Designing a minibinder against a fungal cyanovirin-N domain protein

The target is a cyanovirin-N domain-containing protein from Eurotiomycetes, and the sequence used here may be just one domain of it.

Target sequence: MPDASNGIRLYNEGGFSCRFRVKTGGRDSSQSVTKAFGDNAVWGYDELIGEGFKEGDNCWVSCDIDAGETNHESGGNFLLVSGAGVRLDYEVTGGVWNPSWNGPTRIGK

The starting binder has 73 residues: DEEEDEDDDEFYLNEERVEKYLKKVKNPERKEAYRNFFKAARKQAKKNPDNKAYRKKIKRALKDNLEELLESQ

The two are predicted to dock like this:
């Protein structure tokens, strides 16, 4: 069962710059602005609802890598839940042609 | 390339070496993307000078790009 979260943070720790999205079965978020190595993007619950996501959606993330792979999707999912108090982080690593996702990982307690 | 050499940790700090490397990259869009990565890596290294784990992440990211470049021909 995926962890519930009311918001996530995505880190670019790969050898590239990239743009992130949050996805669910029938909907994608807009893309983040470009994130350089060491930068991150954040989606909160209200932002995702404003983009048409729904309470309880099973979600994952993707990145488009500048000069590299597009739509590289994570294998790990989360549930979008307004009352969840757990922050989840994702991290993308690797090179432009062989990116790899880590996460989601629970942060803070 | 089987050696875990610390020389690559210094590669991105030296702009002359970065520019020599970038000469091998013919595609201007990709050249700019690599240049931007090297700039970002320098910035992060300066923010985290004592963090060996983070330096290793930078080294890994550099190595992954080099391997891909060499293998893609």
């Amino acid at each position: 069962m995926p962890d519930a979260s009311n918001g996530i943070r995505l880190y670019n720790e790969g050898g590239f710059s990239c743009r992130f999205r949050v996805k669910t079965g029938g909907r994608d978020s807009s893309q983040s602005v470009t994130k350089a190595f060491g930068d991150n993007a954040v989606w909160g619950y209200d932002e995702l609802i404003g983009e048409g996501f729904k309470e309880g959606d099973n979600c994952w993330v993707s990145c488009d890598i500048d000069a590299g792979e597009t739509n590289h999707e994570s294998g790990g999912n989360f549930l979008l839940v307004s009352g969840a108090g757990v922050r989840l982080d994702y991290e993308v690593t690797g090179g432009v042609w062989n990116p790899s996702w880590n996460g989601p990982t629970r942060i803070g307690k | 390339d089987e050696e875990e050499d610390e020389d690559d940790d210094e590669f991105y700090l030296n702009e002359e070496r970065v520019e020599k490397y970038l000469k091998k990259v013919k595609n201007p869009e990709r050249k700019e993307a690599y240049r931007n990565f090297f700039k970002a890596a320098r910035k992060q290294a300066k923010k985290n000078p004592d963090n060996k784990a983070y330096r290793k992440k930078i080294k890994r990211a550099l190595k992954d790009n080099l391997e891909e470049l060499l293998e893609s021909q």

The target's site is built mostly from loops: Glu13 to Phe16, Ala36 and Phe37, Ala67, and Gly94 to Asn98. Strands contribute Gly38, Asp39, Glu91 and Thr93. The binder faces it with helices 3 and 4, and both chains happen to have a Phe37. All structures and outcomes here are predicted, and none comes from a binding measurement. Each design adds mutations to the best design so far and is compared with it.

R30L, in helix 3, scores far above the starting design and is carried forward. The binder's Arg30 lies against the target's Trp97, while Leu30 reaches both Trp97 and Ala67. A compact hydrocarbon side chain probably suits this nonpolar surface better than a long, charged one. Elsewhere, the binder's Asn65 moves its backbone hydrogen bond from the target's Gly15 to Gly94, Lys57 meets the target's Glu13, and Tyr54 loses touch with the target's Phe37.

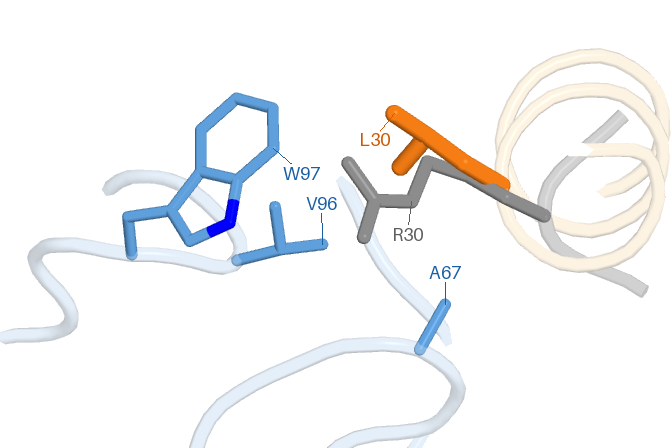
R30L near the target's Ala67, Val96 and Trp97, with the old side chain in gray, the new one in orange and target residues in blue. In every panel, a dashed line is a polar contact in that particular model; the text goes by what most predictions agree on, which may be fewer bonds.

A61G, in helix 4, scores far below the best design so far. The methyl group of Ala61 touches the target's Phe37, and with glycine the binder cannot be placed reliably. Glycine removes that contact and also tends to destabilize helices, so either effect could be responsible.

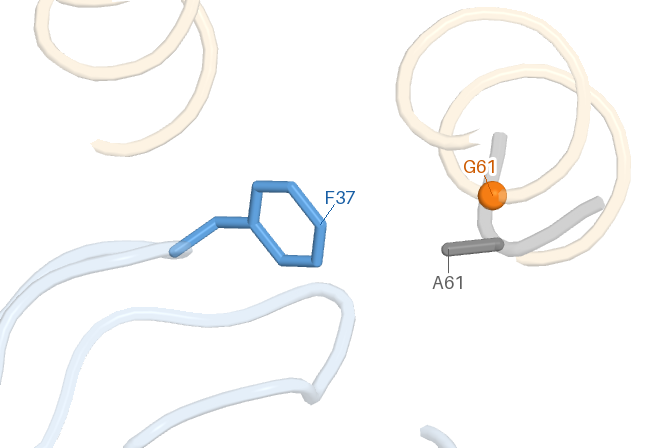
A61G beside the target's Phe37.

F37Y+E68S also lands far below the best design so far. Beforehand, the binder's Phe37 rests on the target's Gly15 and Phe37, and Glu68 lies along the target's Trp97. The variant has no dependable binding geometry. Tyrosine adds a hydroxyl to a nonpolar contact and serine shortens the reach toward Trp97, but the two effects cannot be separated.

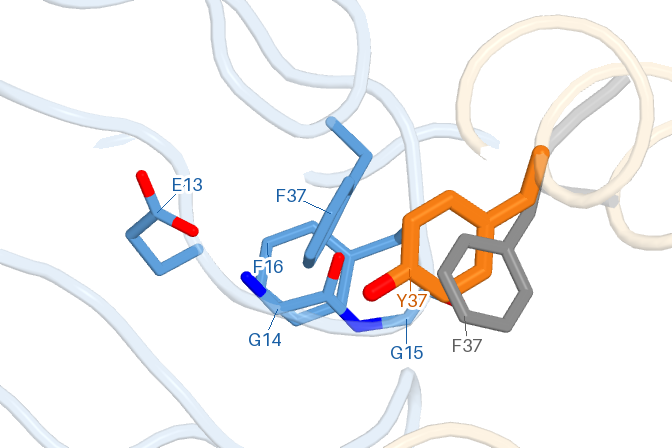
F37Y laid onto the earlier design's pose, with the target's Glu13, Gly14, Gly15, Phe16 and Phe37.

With A40Y, the design scores far below the best so far. Ala40, in helix 3, sits directly against the target's Phe37, and with tyrosine there the predicted complex becomes uncertain. An alanine in contact implies closely spaced surfaces, which probably leave no room for another ring.

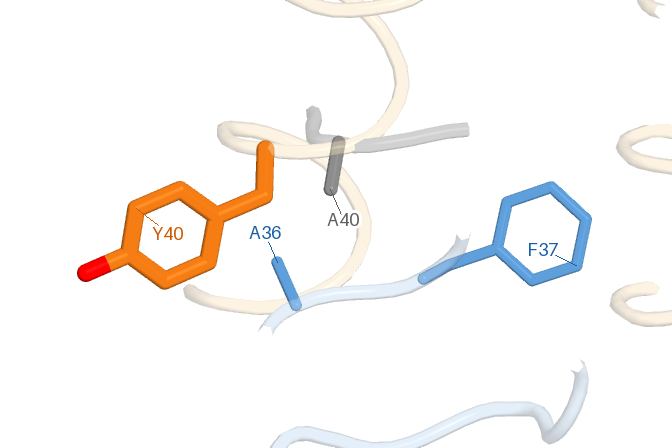
A40Y next to the target's Ala36 and Phe37.

A33E+Y54H comes in far below the best design so far. Ala33 only grazes the target's Asp66 and Ala67, whereas Glu33 contacts Phe16 and Ala67 and hydrogen-bonds to the backbone of Ser17. Tyr54 leans on and hydrogen-bonds to the target's Glu13, but His54 keeps no consistent contact. The binder's Asn65 also leaves the target's Gly15. The cost could lie in placing a carboxylate near Asp66, in losing the tyrosine, or in both. New contacts alone do not guarantee a better design.

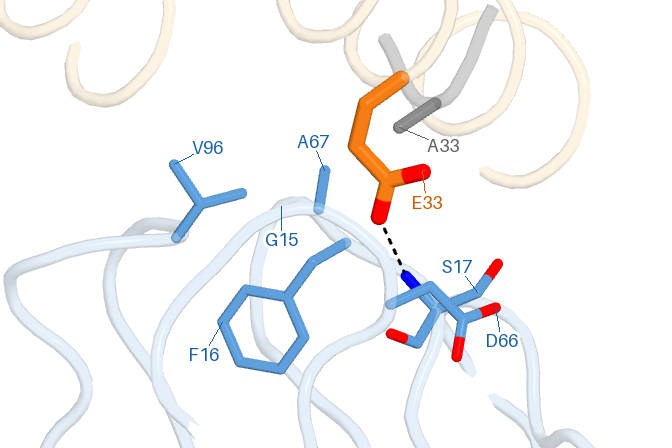
A33E among the target's Gly15, Phe16, Ser17, Asp66, Ala67 and Val96.

F37H scores far below the best design so far. The binder's phenyl ring bridges the target's Gly15 and Phe37, and with histidine no trustworthy arrangement emerges. Glycine has no side chain, so a flat ring can lie close to its backbone. Histidine is flat too, but it is smaller and more polar, which suggests that being aromatic is not enough.

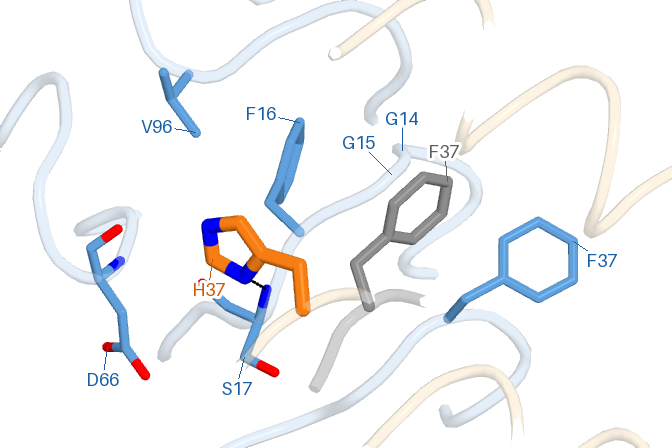
F37H with nearby target residues, including Gly15, Phe16 and Phe37.

Q44L puts the design far below the best so far. Gln44, in helix 3, lies across the target's Phe37 and Gly38, while the leucine variant has no well-defined position on the target. Glutamine's unbranched chain and polar tip may fit this spot better than a branched hydrocarbon. More hydrophobicity is not automatically helpful, even beside an aromatic ring.

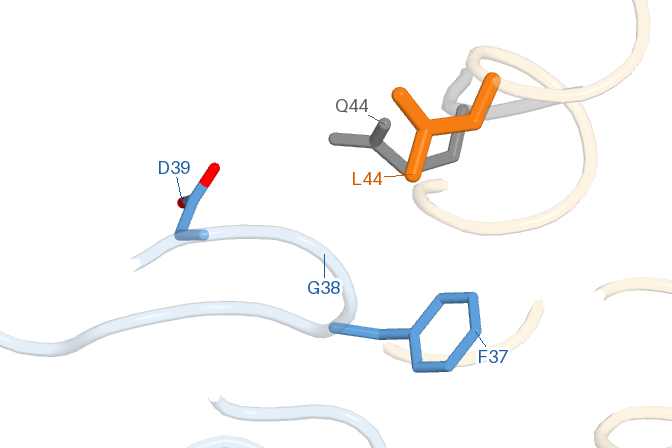
Q44L beside the target's Phe37, Gly38 and Asp39.

D9L scores above the best design so far and is kept. Position 9 is in helix 1, and neither aspartate nor leucine makes lasting contact with the target, so the interface does not explain the gain. Leucine favors helices and removes a charge from a very acidic stretch, which might help the binder's own fold.

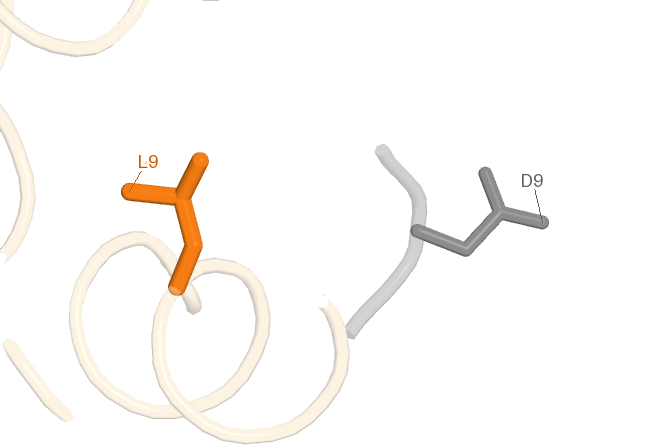
D9L, with the old binder laid onto the new pose and no target residue close enough to draw.

E32A+K57R scores above the best design so far and takes its place. Position 32, in helix 3, has no regular contact with the target before or after. In helix 4, Arg57 keeps the salt bridge that Lys57 makes with the target's Glu91, but gives up the contact with Glu13. The binder's Glu68 and Ser72 gain contact with the target's Trp97, while Leu30 loses the target's Val96 and the binder's Phe37 loses Gly14. Arginine's broad charged group may pair well with Glu91, and alanine may steady its helix, but neither mutation can be credited alone.

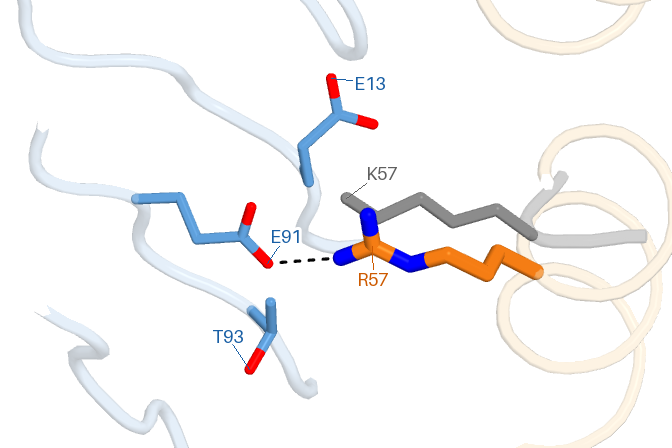
K57R with the target's Glu13, Glu91 and Thr93.

F37I falls far below the best design so far. With phenylalanine the binder covers the target's Gly15 and Phe37, and with isoleucine its placement is unresolved. Isoleucine is strongly hydrophobic, so nonpolar character alone seems insufficient. Taken with the histidine result, this points to a need for a broad, flat, nonpolar face.

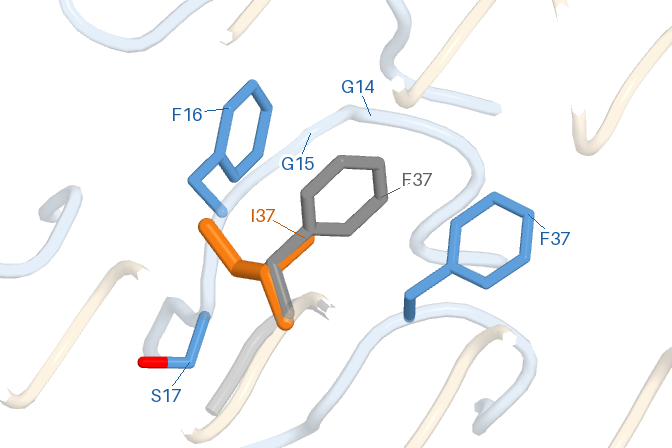
F37I near the target's Gly14, Gly15, Phe16, Ser17 and Phe37.

A61V+N65V scores below the best design so far. Val61 makes fuller contact with the target's Phe37, which Ala61 only brushes in this model. Val65 stays on the target's Gly15 but cannot make the hydrogen bond that Asn65 offers to the backbone of Gly94. The binder's Arg57 gains contact with the target's Glu13, Glu68 bonds to the backbone of Val96, and Glu29 leaves Ala67. The lost bond may matter, as may putting two β-branched residues into one helix.

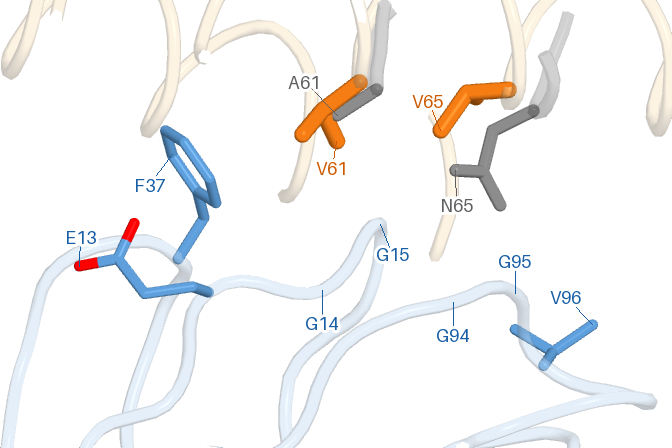
A61V+N65V with target residues including Gly15, Phe37 and Gly94.

N65S on its own scores below the best design so far. Like Asn65, Ser65 touches the target's Gly15, but it hydrogen-bonds to the backbone of Gly15 instead of Gly94. The binder's Leu30, Phe37 and Glu68 pick up contacts with the target's Ala67, Phe16 and Gly95, respectively, yet these do not compensate. Both the valine and serine designs lack the Gly94 bond, so asparagine's ability to link the two loops is plausibly what counts.

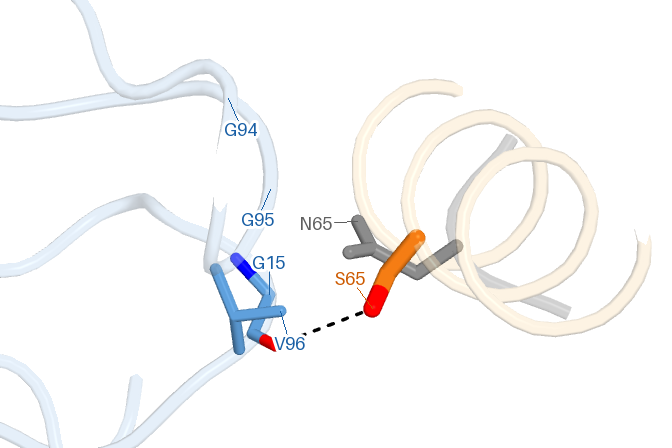
N65S near the target's Gly15, Gly94, Gly95 and Val96.

For F37T+Y54F, the score is far below that of the best design so far. The binder's Phe37 had covered the target's Gly15 and Phe37, and Tyr54 had touched the target's Phe37 and Glu13, hydrogen-bonding to the latter. The variant cannot be positioned with confidence. Given the other substitutions at position 37, threonine could account for this by itself, so the value of the tyrosine hydroxyl remains unknown.

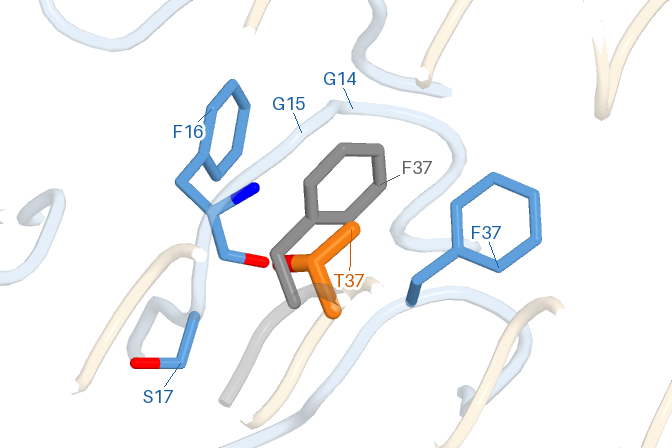
F37T near the target's Gly14, Gly15, Phe16, Ser17 and Phe37.

S72Q scores about level with the best design so far and is not carried forward. Serine and glutamine both touch the target's Trp97 from the end of helix 4. This peripheral position apparently accepts a short or a longer polar side chain.

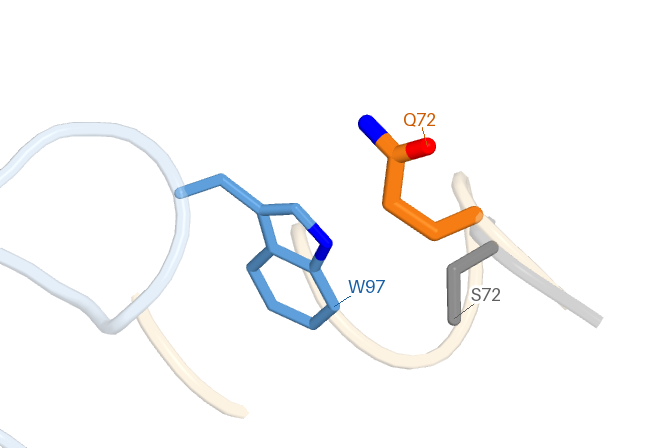
S72Q beside the target's Trp97.

L30N scores below the best design so far. Leu30 rests against the target's Trp97, whereas Asn30 only skims Ala67, and the binder's Ser72 loses Trp97 as well. Asparagine is close to leucine in size but polar. With the arginine comparison, this suggests that position 30 favors a hydrophobic side chain.

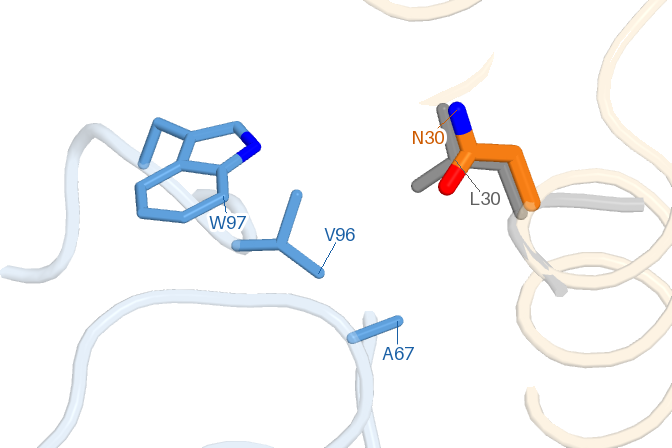
L30N with the target's Ala67, Val96 and Trp97.

E68D leaves the score essentially unchanged, and Glu68 stays. Glutamate lies along the target's Trp97 and hydrogen-bonds to Asn98, and the shorter aspartate keeps only the hydrogen bond. The binder's Leu30 and Ser72 also lose contact with Trp97. That these losses cost so little cautions against explaining leucine's advantage through Trp97 alone.

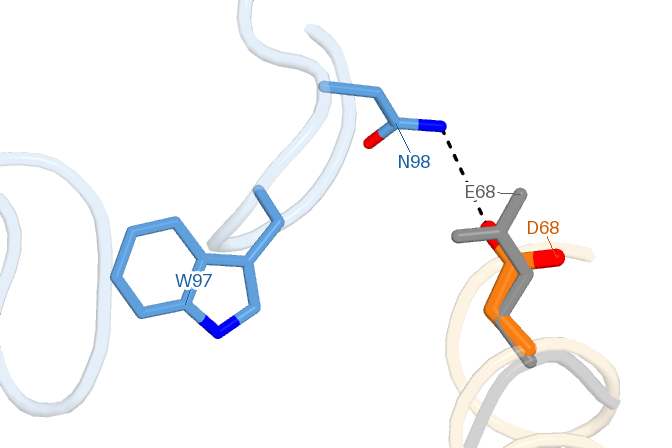
E68D beside the target's Trp97 and Asn98.

A40Y, now in a binder carrying D9L+E32A+K57R as well, scores far below the best design so far. Once more, replacing the alanine that touches the target's Phe37 leaves no reliable model of the complex. The intervening mutations do not appear to have made room for a large side chain.

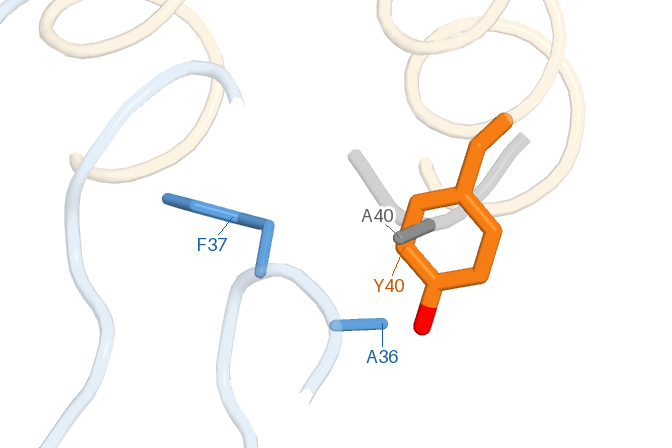
A40Y with the target's Ala36 and Phe37.

F37H, in this same updated binder, scores far below the best design so far. Phenylalanine still lies on the target's Gly15 and Phe37, and histidine again leaves the docking uncertain. The gains made elsewhere do not make up for a smaller, more polar ring here.

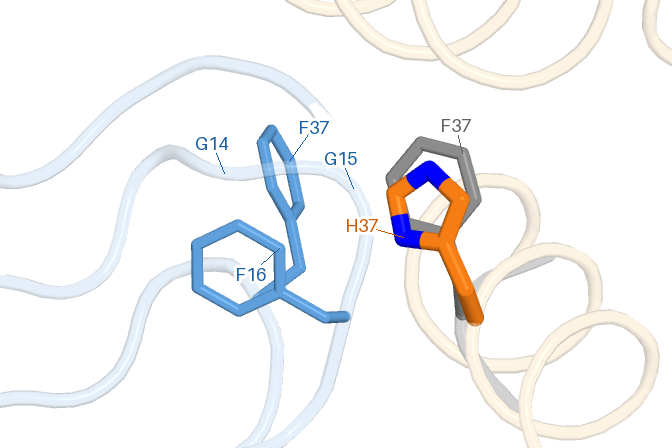
F37H near the target's Gly14, Gly15, Phe16 and Phe37.

E68N scores about the same as the best design so far and is not kept. Where Glu68 contacts the target's Trp97 and hydrogen-bonds to Asn98, Asn68 merely grazes Asn98. The binder's Leu30 and Ser72 lose Trp97, and Asn65 loses the target's Gly15. The contacts do not explain the steady score, but neither the charge nor the hydrogen bond at position 68 seems essential.

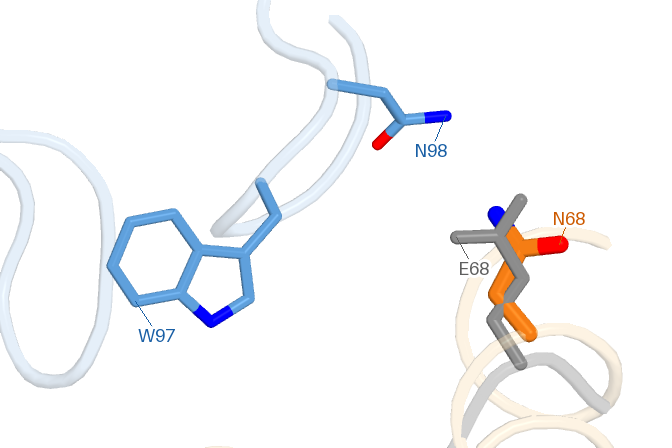
E68N beside the target's Trp97 and Asn98.

The best design overall carries D9L+R30L+E32A+K57R. It scores far above the start, and its interface is predicted with confidence.

Final sequence: DEEEDEDDLEFYLNEERVEKYLKKVKNPELKAAYRNFFKAARKQAKKNPDNKAYRKRIKRALKDNLEELLESQ

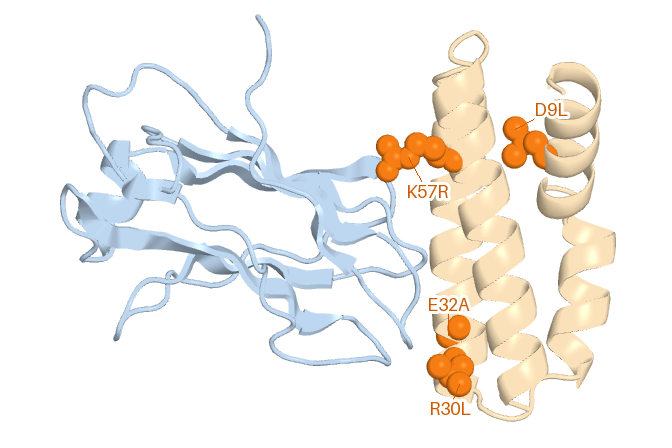
The whole final complex, with the target in pale blue, the binder in pale orange and the side chains that differ from the start as orange spheres.

The predictions favor a binder that closely surrounds the target's Phe37, here using its own Phe37, Ala40, Ala41, Gln44, Tyr54 and Ile58. Binder position 37 wants phenylalanine, a flat nonpolar ring that also covers the target's Gly15, and every design replacing it scores far lower. Nearby, the predictions favor small alanines at 40 and 61 and glutamine at 44.

Toward the target's Ala67 and Trp97, they favor a hydrophobic leucine at binder position 30, the source of the largest gain. Asparagine is preferred at 65, where it reaches both Gly15 and the Gly94 backbone. The best design also pairs Arg57 with the target's Glu91 and Tyr54 with its Glu13, though neither is tested alone. Positions 68 and 72 tolerate the polar replacements tried singly, and leucine at 9 helps from outside the interface.

The changes to avoid, according to these predictions, are polar or branched substitutes at 37, bulk at 40, leucine at 44, glycine at 61, charged or polar side chains at 30, and residues at 65 that give up the bond to the target's Gly94.